Mutating a minibinder against a hemerythrin domain protein

The target was a hemerythrin domain-containing protein from Rhodocyclales.

Target sequence: MEAQELLEDMHRRCDDLLMSLDSFVQREAWPEAETTYGRLRTSMRAHFEAEEEELFPAFERQAYVNATSTAIMRREHQRMNAMMDHMGGAIAVCDVVSYLNESVRLRSLLTQHARKEDFLMDAVFGVATQASDRHLA

Starting binder: MSLTKKQALEKLKVAKERLQELYDKEKEKLKGTPDAPSIMEFMEDIIKSIEKRYDEIKKMKDD

Computed backbone of the complex, before any changes:
Amino acid sequence: MEAQELLEDMHRRCDDLLMSLDSFVQREAWPEAETTYGRLRTSMRAHFEAEEEELFPAFERQAYVNATSTAIMRREHQRMNAMMDHMGGAIAVCDVVSYLNESVRLRSLLTQHARKEDFLMDAVFGVATQASDRHLA
Amino acid sequence: MSLTKKQALEKLKVAKERLQELYDKEKEKLKGTPDAPSIMEFMEDIIKSIEKRYDEIKKMKDD
């Protein structure tokens, strides 16, 4: 149960930073966008590392969670990292349109990722699916 | 010894029943959203993995 609260806190931190970053880019506040991007990138890295080092191995220890499920989750981390890199590149050249296009894709994948993660959390730890309603929308 | 096989099958049955309930709830929440197919396919694959594991254990010889 505490693990779900920690995961929610990490998702909330990333969501707040992403919303702030989108706002700074839309207003063309580029120094603030670069600072906020750095904070978001650090938070996302820490979040994905904690999941891949601790959470996904816990899922894999369940006999009925196959390696395909966690391989999908790890691949989604790789895709989101690539989206973040593209967003960073767009910020570096002050390209609002390229940034926003990629940010929309990142938010969509992050939402899907969180719902899959909640289902795995419930499969392994017996946590209610209501977590997917409280964070990442 | 055969109790170990029976216990494993029961645990899988209970897990499948619980996850099927959660799947049905999520299906209704996600109905019509663009993300629904990806999420539902992922959940379906987990339930199928439980079913596959159940069948594998059921086919194992008792000690």

All structures and outcomes here were predicted by computer, and none was checked by experiment.

Trial 1. E26L replaced a glutamate in the binder's first helix that formed a salt bridge with the target's R115. With E26L, predicted affinity for the target fell. Leucine only grazed R115, and losing the charge pair probably cost more than that contact returned.

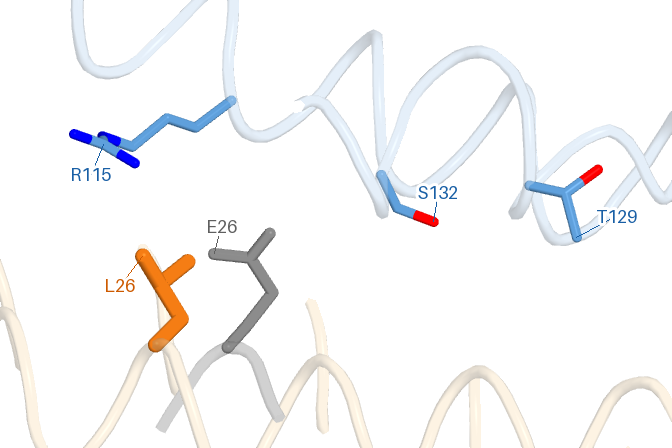
E26L near target R115, T129 and S132, with the old side chain gray, the new one orange and target residues blue. Only one of the repeated predictions is pictured each time, with dashes for its possible hydrogen bonds; only those that persist from model to model count as bonds in the text.

Trial 2. E26Q+F42I changed the same glutamate and a second-helix phenylalanine that lay against target S69, I72, M73, K116 and L120. When it came to this pair, predicted binding got much worse, and no reliable pose emerged. Removing the charge, shrinking the ring, or both could have been responsible.

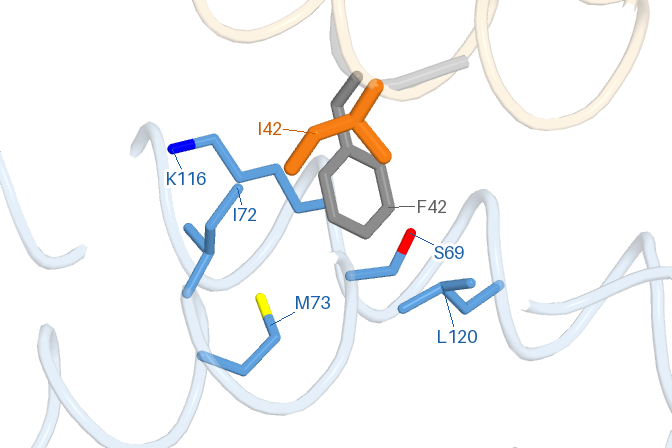
F42I with target S69, I72, M73, K116 and L120.

Trial 3. F42R+S49A altered that phenylalanine along with a binder serine that hydrogen-bonded to target N66. For this variant, computed affinity declined sharply, leaving the binder's placement uncertain. Arginine seems ill suited to a largely greasy patch bordered by the target's positive K116, though its effect was not isolated.

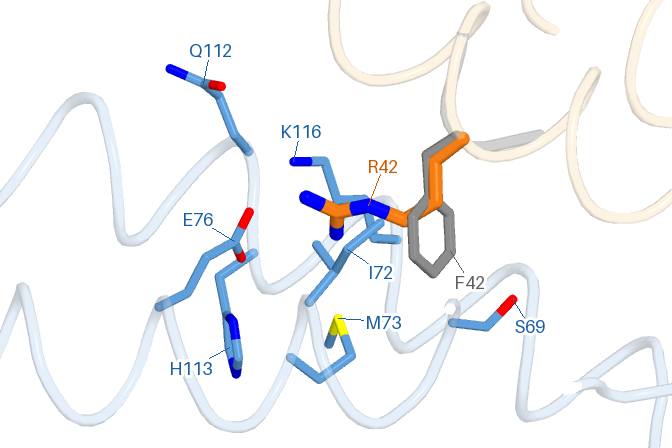
F42R, overlaid on the earlier design's pose, with target residues including I72, M73 and K116.

Trial 4. R18V+I39K changed the binder's R18, salt-bridged to target D122, and I39, which rested on target Q112 and R115. As a result, much of the predicted affinity was lost, and the pose became unreliable. Valine cannot pair with D122, and lysine may have been repelled by R115.

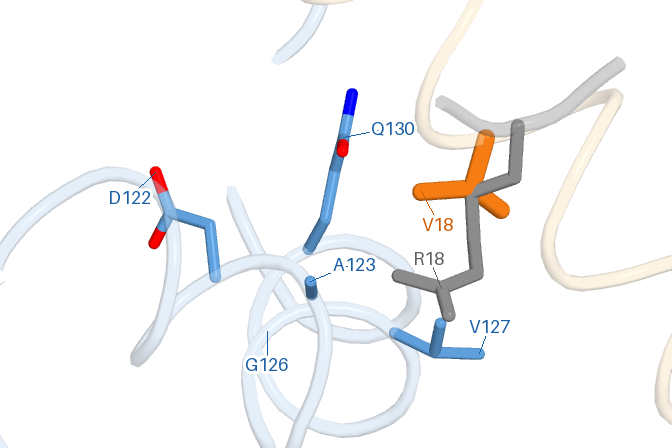
R18V with target D122, A123, G126, V127 and Q130.

Trial 5. M43L swapped a second-helix methionine that leaned on target F119. With M43L, modelled affinity fell, and no trustworthy pose was found. Leucine is also hydrophobic, so its branched shape may have been the difficulty.

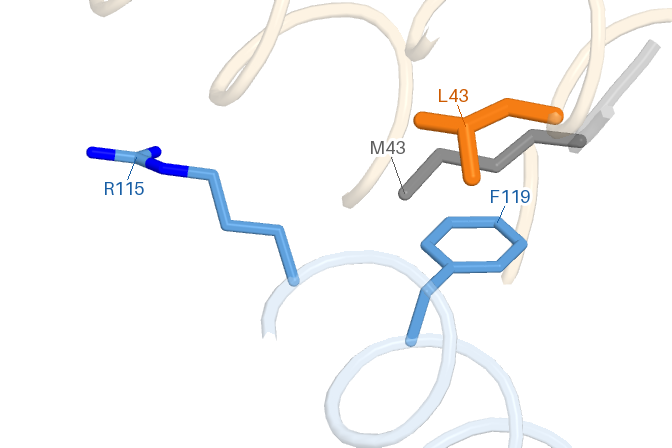
M43L beside target R115 and F119.

Trial 6. L19E replaced a first-helix leucine nestled against target F119 and A123. Here predicted binding got worse, without a dependable pose. A likely reason is that glutamate brought a negative charge onto a nonpolar surface near the target's acidic D122.

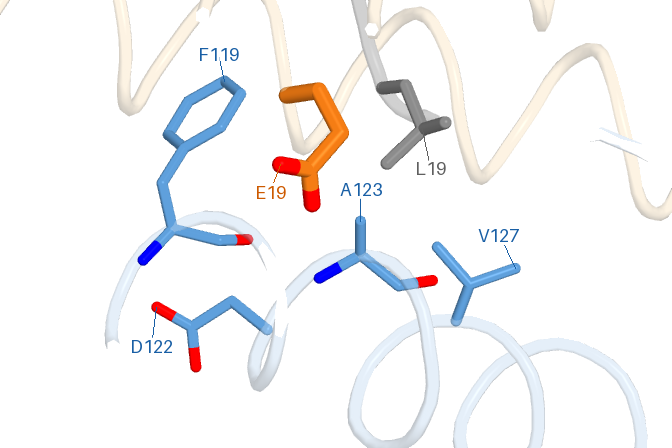
L19E with target F119, D122, A123 and V127.

Trial 7. L22I reshaped a first-helix residue touching target F119, D122 and T129. For the L22I variant, predicted affinity improved, making it the current lead. Isoleucine kept F119 and D122 but left T129. Elsewhere, the binder's R53 reached target A63, and its D35 lost a hydrogen bond to target S108. A better fit against F119 is possible, but the contacts do not clearly explain the gain.

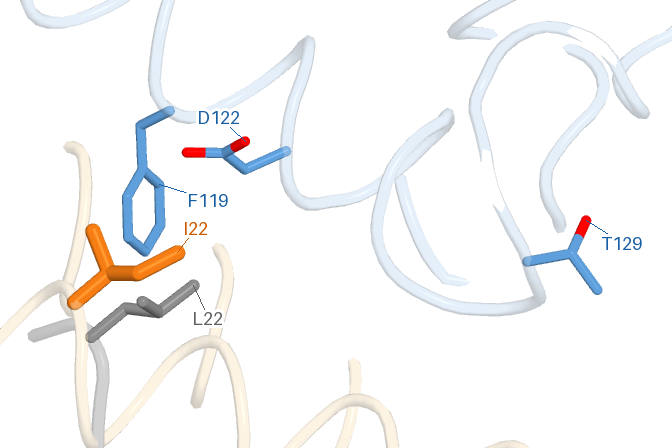
L22I with target F119, D122 and T129.

Trial 8. D35R, made on the L22I lead, reversed the charge of a second-helix aspartate that sat against target Q112. As a result, predicted affinity was lost. Arginine found no lasting partner, and the binder's I39 shifted from target Q112 to K116. With R115 and K116 nearby, this part of the target probably suits an acid better.

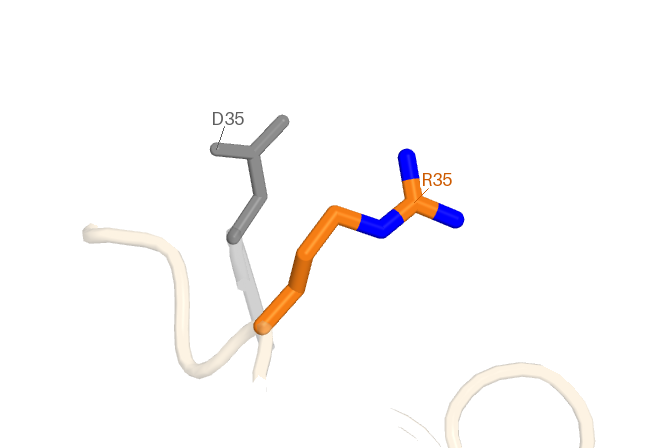
D35R, with the old binder overlaid on the new pose and no target residue close enough to draw.

Trial 9. M40S changed a second-helix methionine with no stable target contact. With M40S, computed affinity fell steeply. Serine made no stable contact either, so the interface offers little explanation. Methionine may have supported the binder's own fold, which a small polar residue would do poorly.

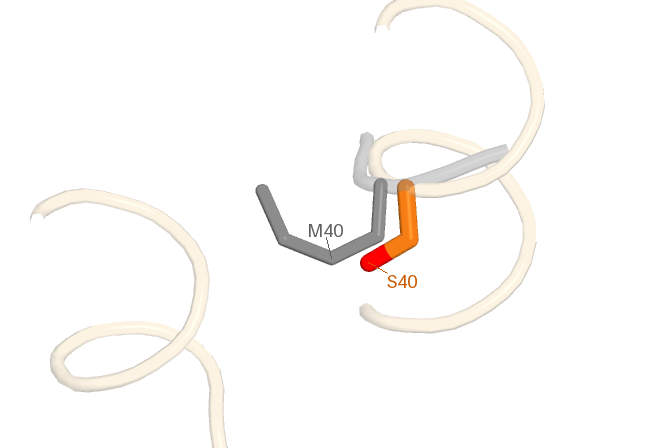
M40S, with no target residue near enough to draw.

Trial 10. E26R+L30G changed the binder's salt-bridge partner for target R115 and a leucine that brushed the same arginine. Predicted binding got far worse, and the binder could not be placed reliably. R26 may have repelled R115, while glycine may have loosened the end of the first helix.

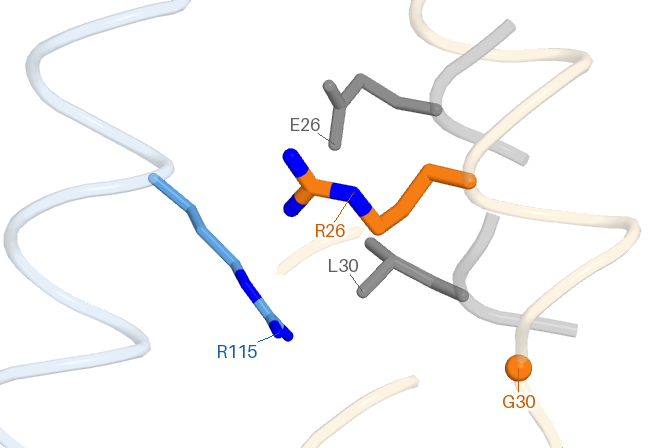
E26R+L30G near target R115.

Trial 11. I39V+S49G trimmed two second-helix residues: I39, then touching target Q112, and S49, hydrogen-bonded to target N66. For this variant, predicted affinity improved, and both mutations joined L22I in the current lead. Valine contacted Q112 and R115, glycine just skimmed target Y64, and the binder's D35 regained its bond to target S108. Smaller side chains may have let the helix settle better, but neither mutation can be credited alone.

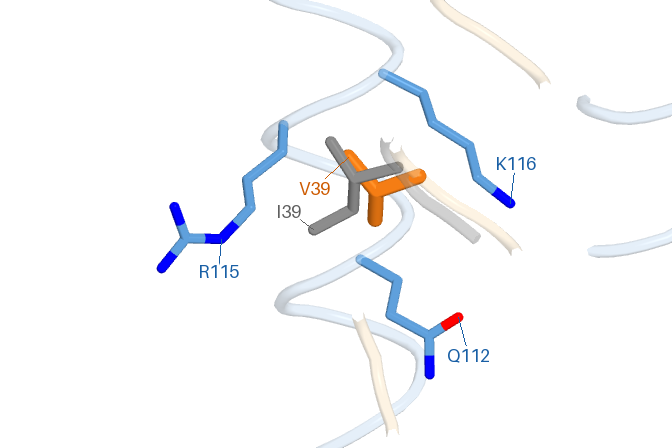
I39V with target Q112, R115 and K116.

Trial 12. L30K replaced the binder leucine that now rested on target R115. As a result, modelled affinity dropped. Lysine held no lasting contact, and the binder's D35 lost a hydrogen bond to target Q112. Leucine can lie along an arginine's hydrocarbon stem, whereas lysine was probably pushed away by its charge.

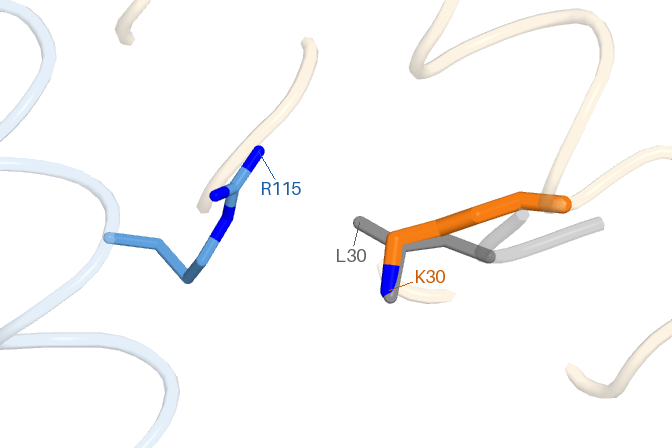
L30K beside target R115.

Trial 13. E26R+I46M changed the glutamate paired with target R115 and a second-helix isoleucine seated on target F119 and L120. With both mutations, predicted affinity fell a long way. R26 touched target D118 and F119 and formed a salt bridge with D122, while M46 added target Y64 and V65 to its neighbors. These contacts do not explain the drop, although every variant that gave up E26 fared worse.

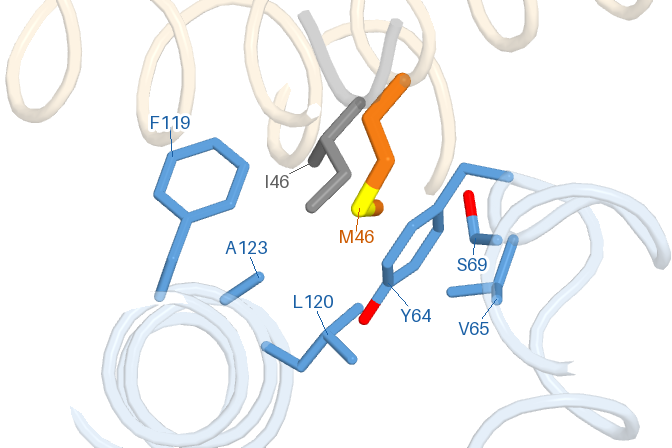
I46M with target residues including Y64, V65, F119 and L120.

Trial 14. M43Q revisited the binder methionine lying on target F119. This time, predicted binding stayed about where it was, and the current lead was kept. Glutamine still touched F119. Like methionine, and unlike leucine, it is slender and flexible, so shape may matter more than greasiness here, though M43L was tried on an earlier lead.

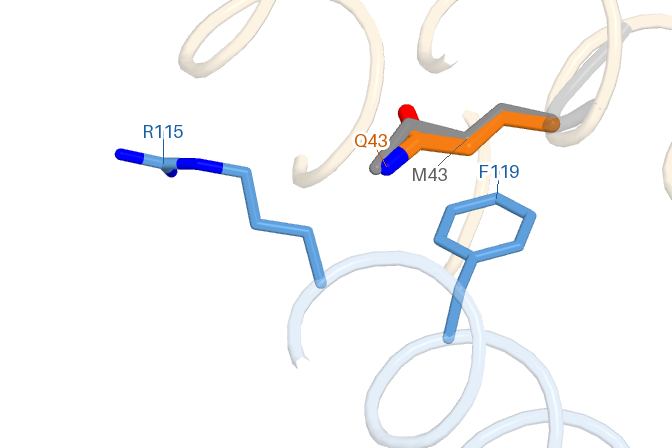
M43Q beside target R115 and F119.

Trial 15. F42L+I50E changed the binder phenylalanine spanning target S69, I72, M73, K116 and L120, and an isoleucine against target Y64. For this variant, computed affinity declined heavily, with no credible pose. Leucine may have underfilled the ring's site, and glutamate may have been a poor partner for the tyrosine's face.

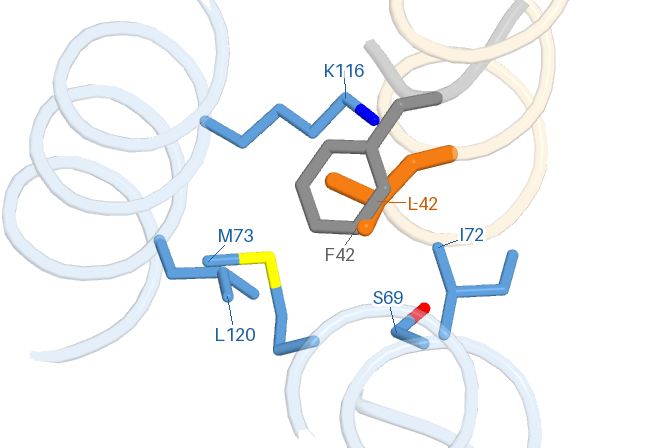
F42L with target S69, I72, M73, K116 and L120.

Trial 16. R53Y replaced a second-helix arginine touching A63 and Y64 in a target loop. As a result, predicted affinity was essentially neither gained nor lost, and the mutation was not kept. Tyrosine touched the same residues, suggesting that this spot needs bulk more than charge.

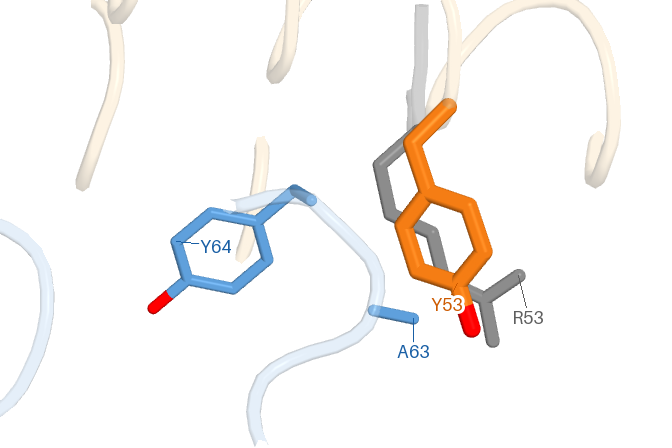
R53Y with target A63 and Y64.

Trial 17. A15K lengthened a first-helix alanine that was then touching target V127. With A15K, predicted affinity rose, and it entered the current lead. Lysine lay against target Y64 and hydrogen-bonded to the backbone of A123, while the binder's L12 lost contact with Y64. Its long stem and amine tip probably supplied packing and a polar anchor that alanine could not.

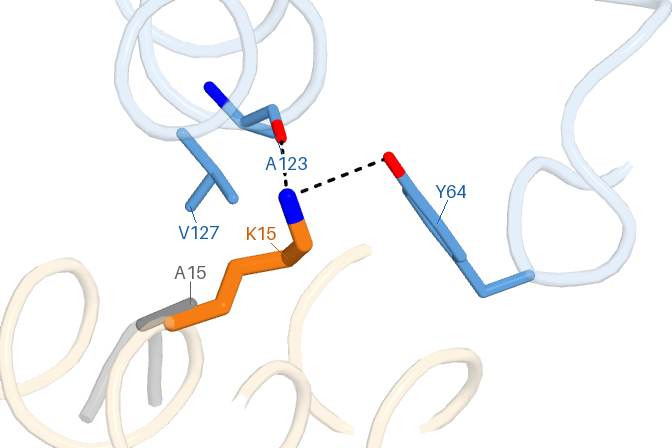
A15K with target Y64, A123 and V127.

The best design overall was A15K+L22I+I39V+S49G, which had a confidently modelled interface and was predicted to bind far better than the starting binder.

Final binder: MSLTKKQALEKLKVKKERLQEIYDKEKEKLKGTPDAPSVMEFMEDIIKGIEKRYDEIKKMKDD

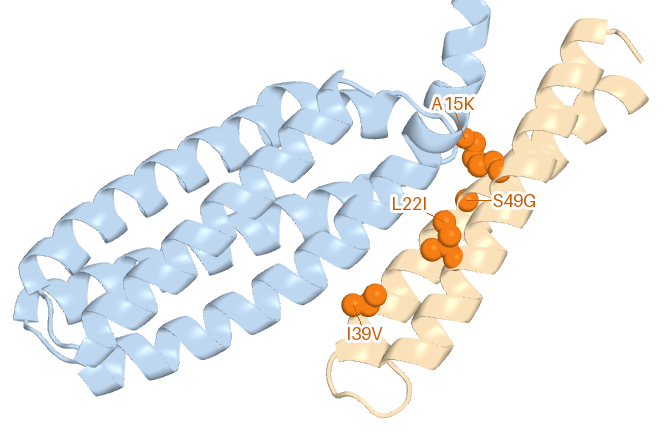
The final complex, with the target pale blue, the binder pale orange and the mutated side chains as orange spheres.

Against this target, the predictions favor a hydrophobic center: binder L19, I22, M43, I46 and I47 around target F119, and F42 across target I72, M73 and L120. The ring at 42 looks worth keeping, although it was only ever replaced alongside another mutation. Position 43 seems to need a slender side chain, either methionine or glutamine. Near target Y64, the predictions favor lysine at 15, isoleucine at 50 and a large residue at 53, while valine at 39 and glycine at 49 helped as a pair.

Around that center, they favor complementary charges and polar partners: binder E26 for target R115, R18 for target D122, and D35 for target Q112, with a nonpolar L30 against R115. They argue against new positive charges near target R115 and K116, an acid at binder position 19, leucine at 43, and serine in place of M40, which mattered even without steadily touching the target.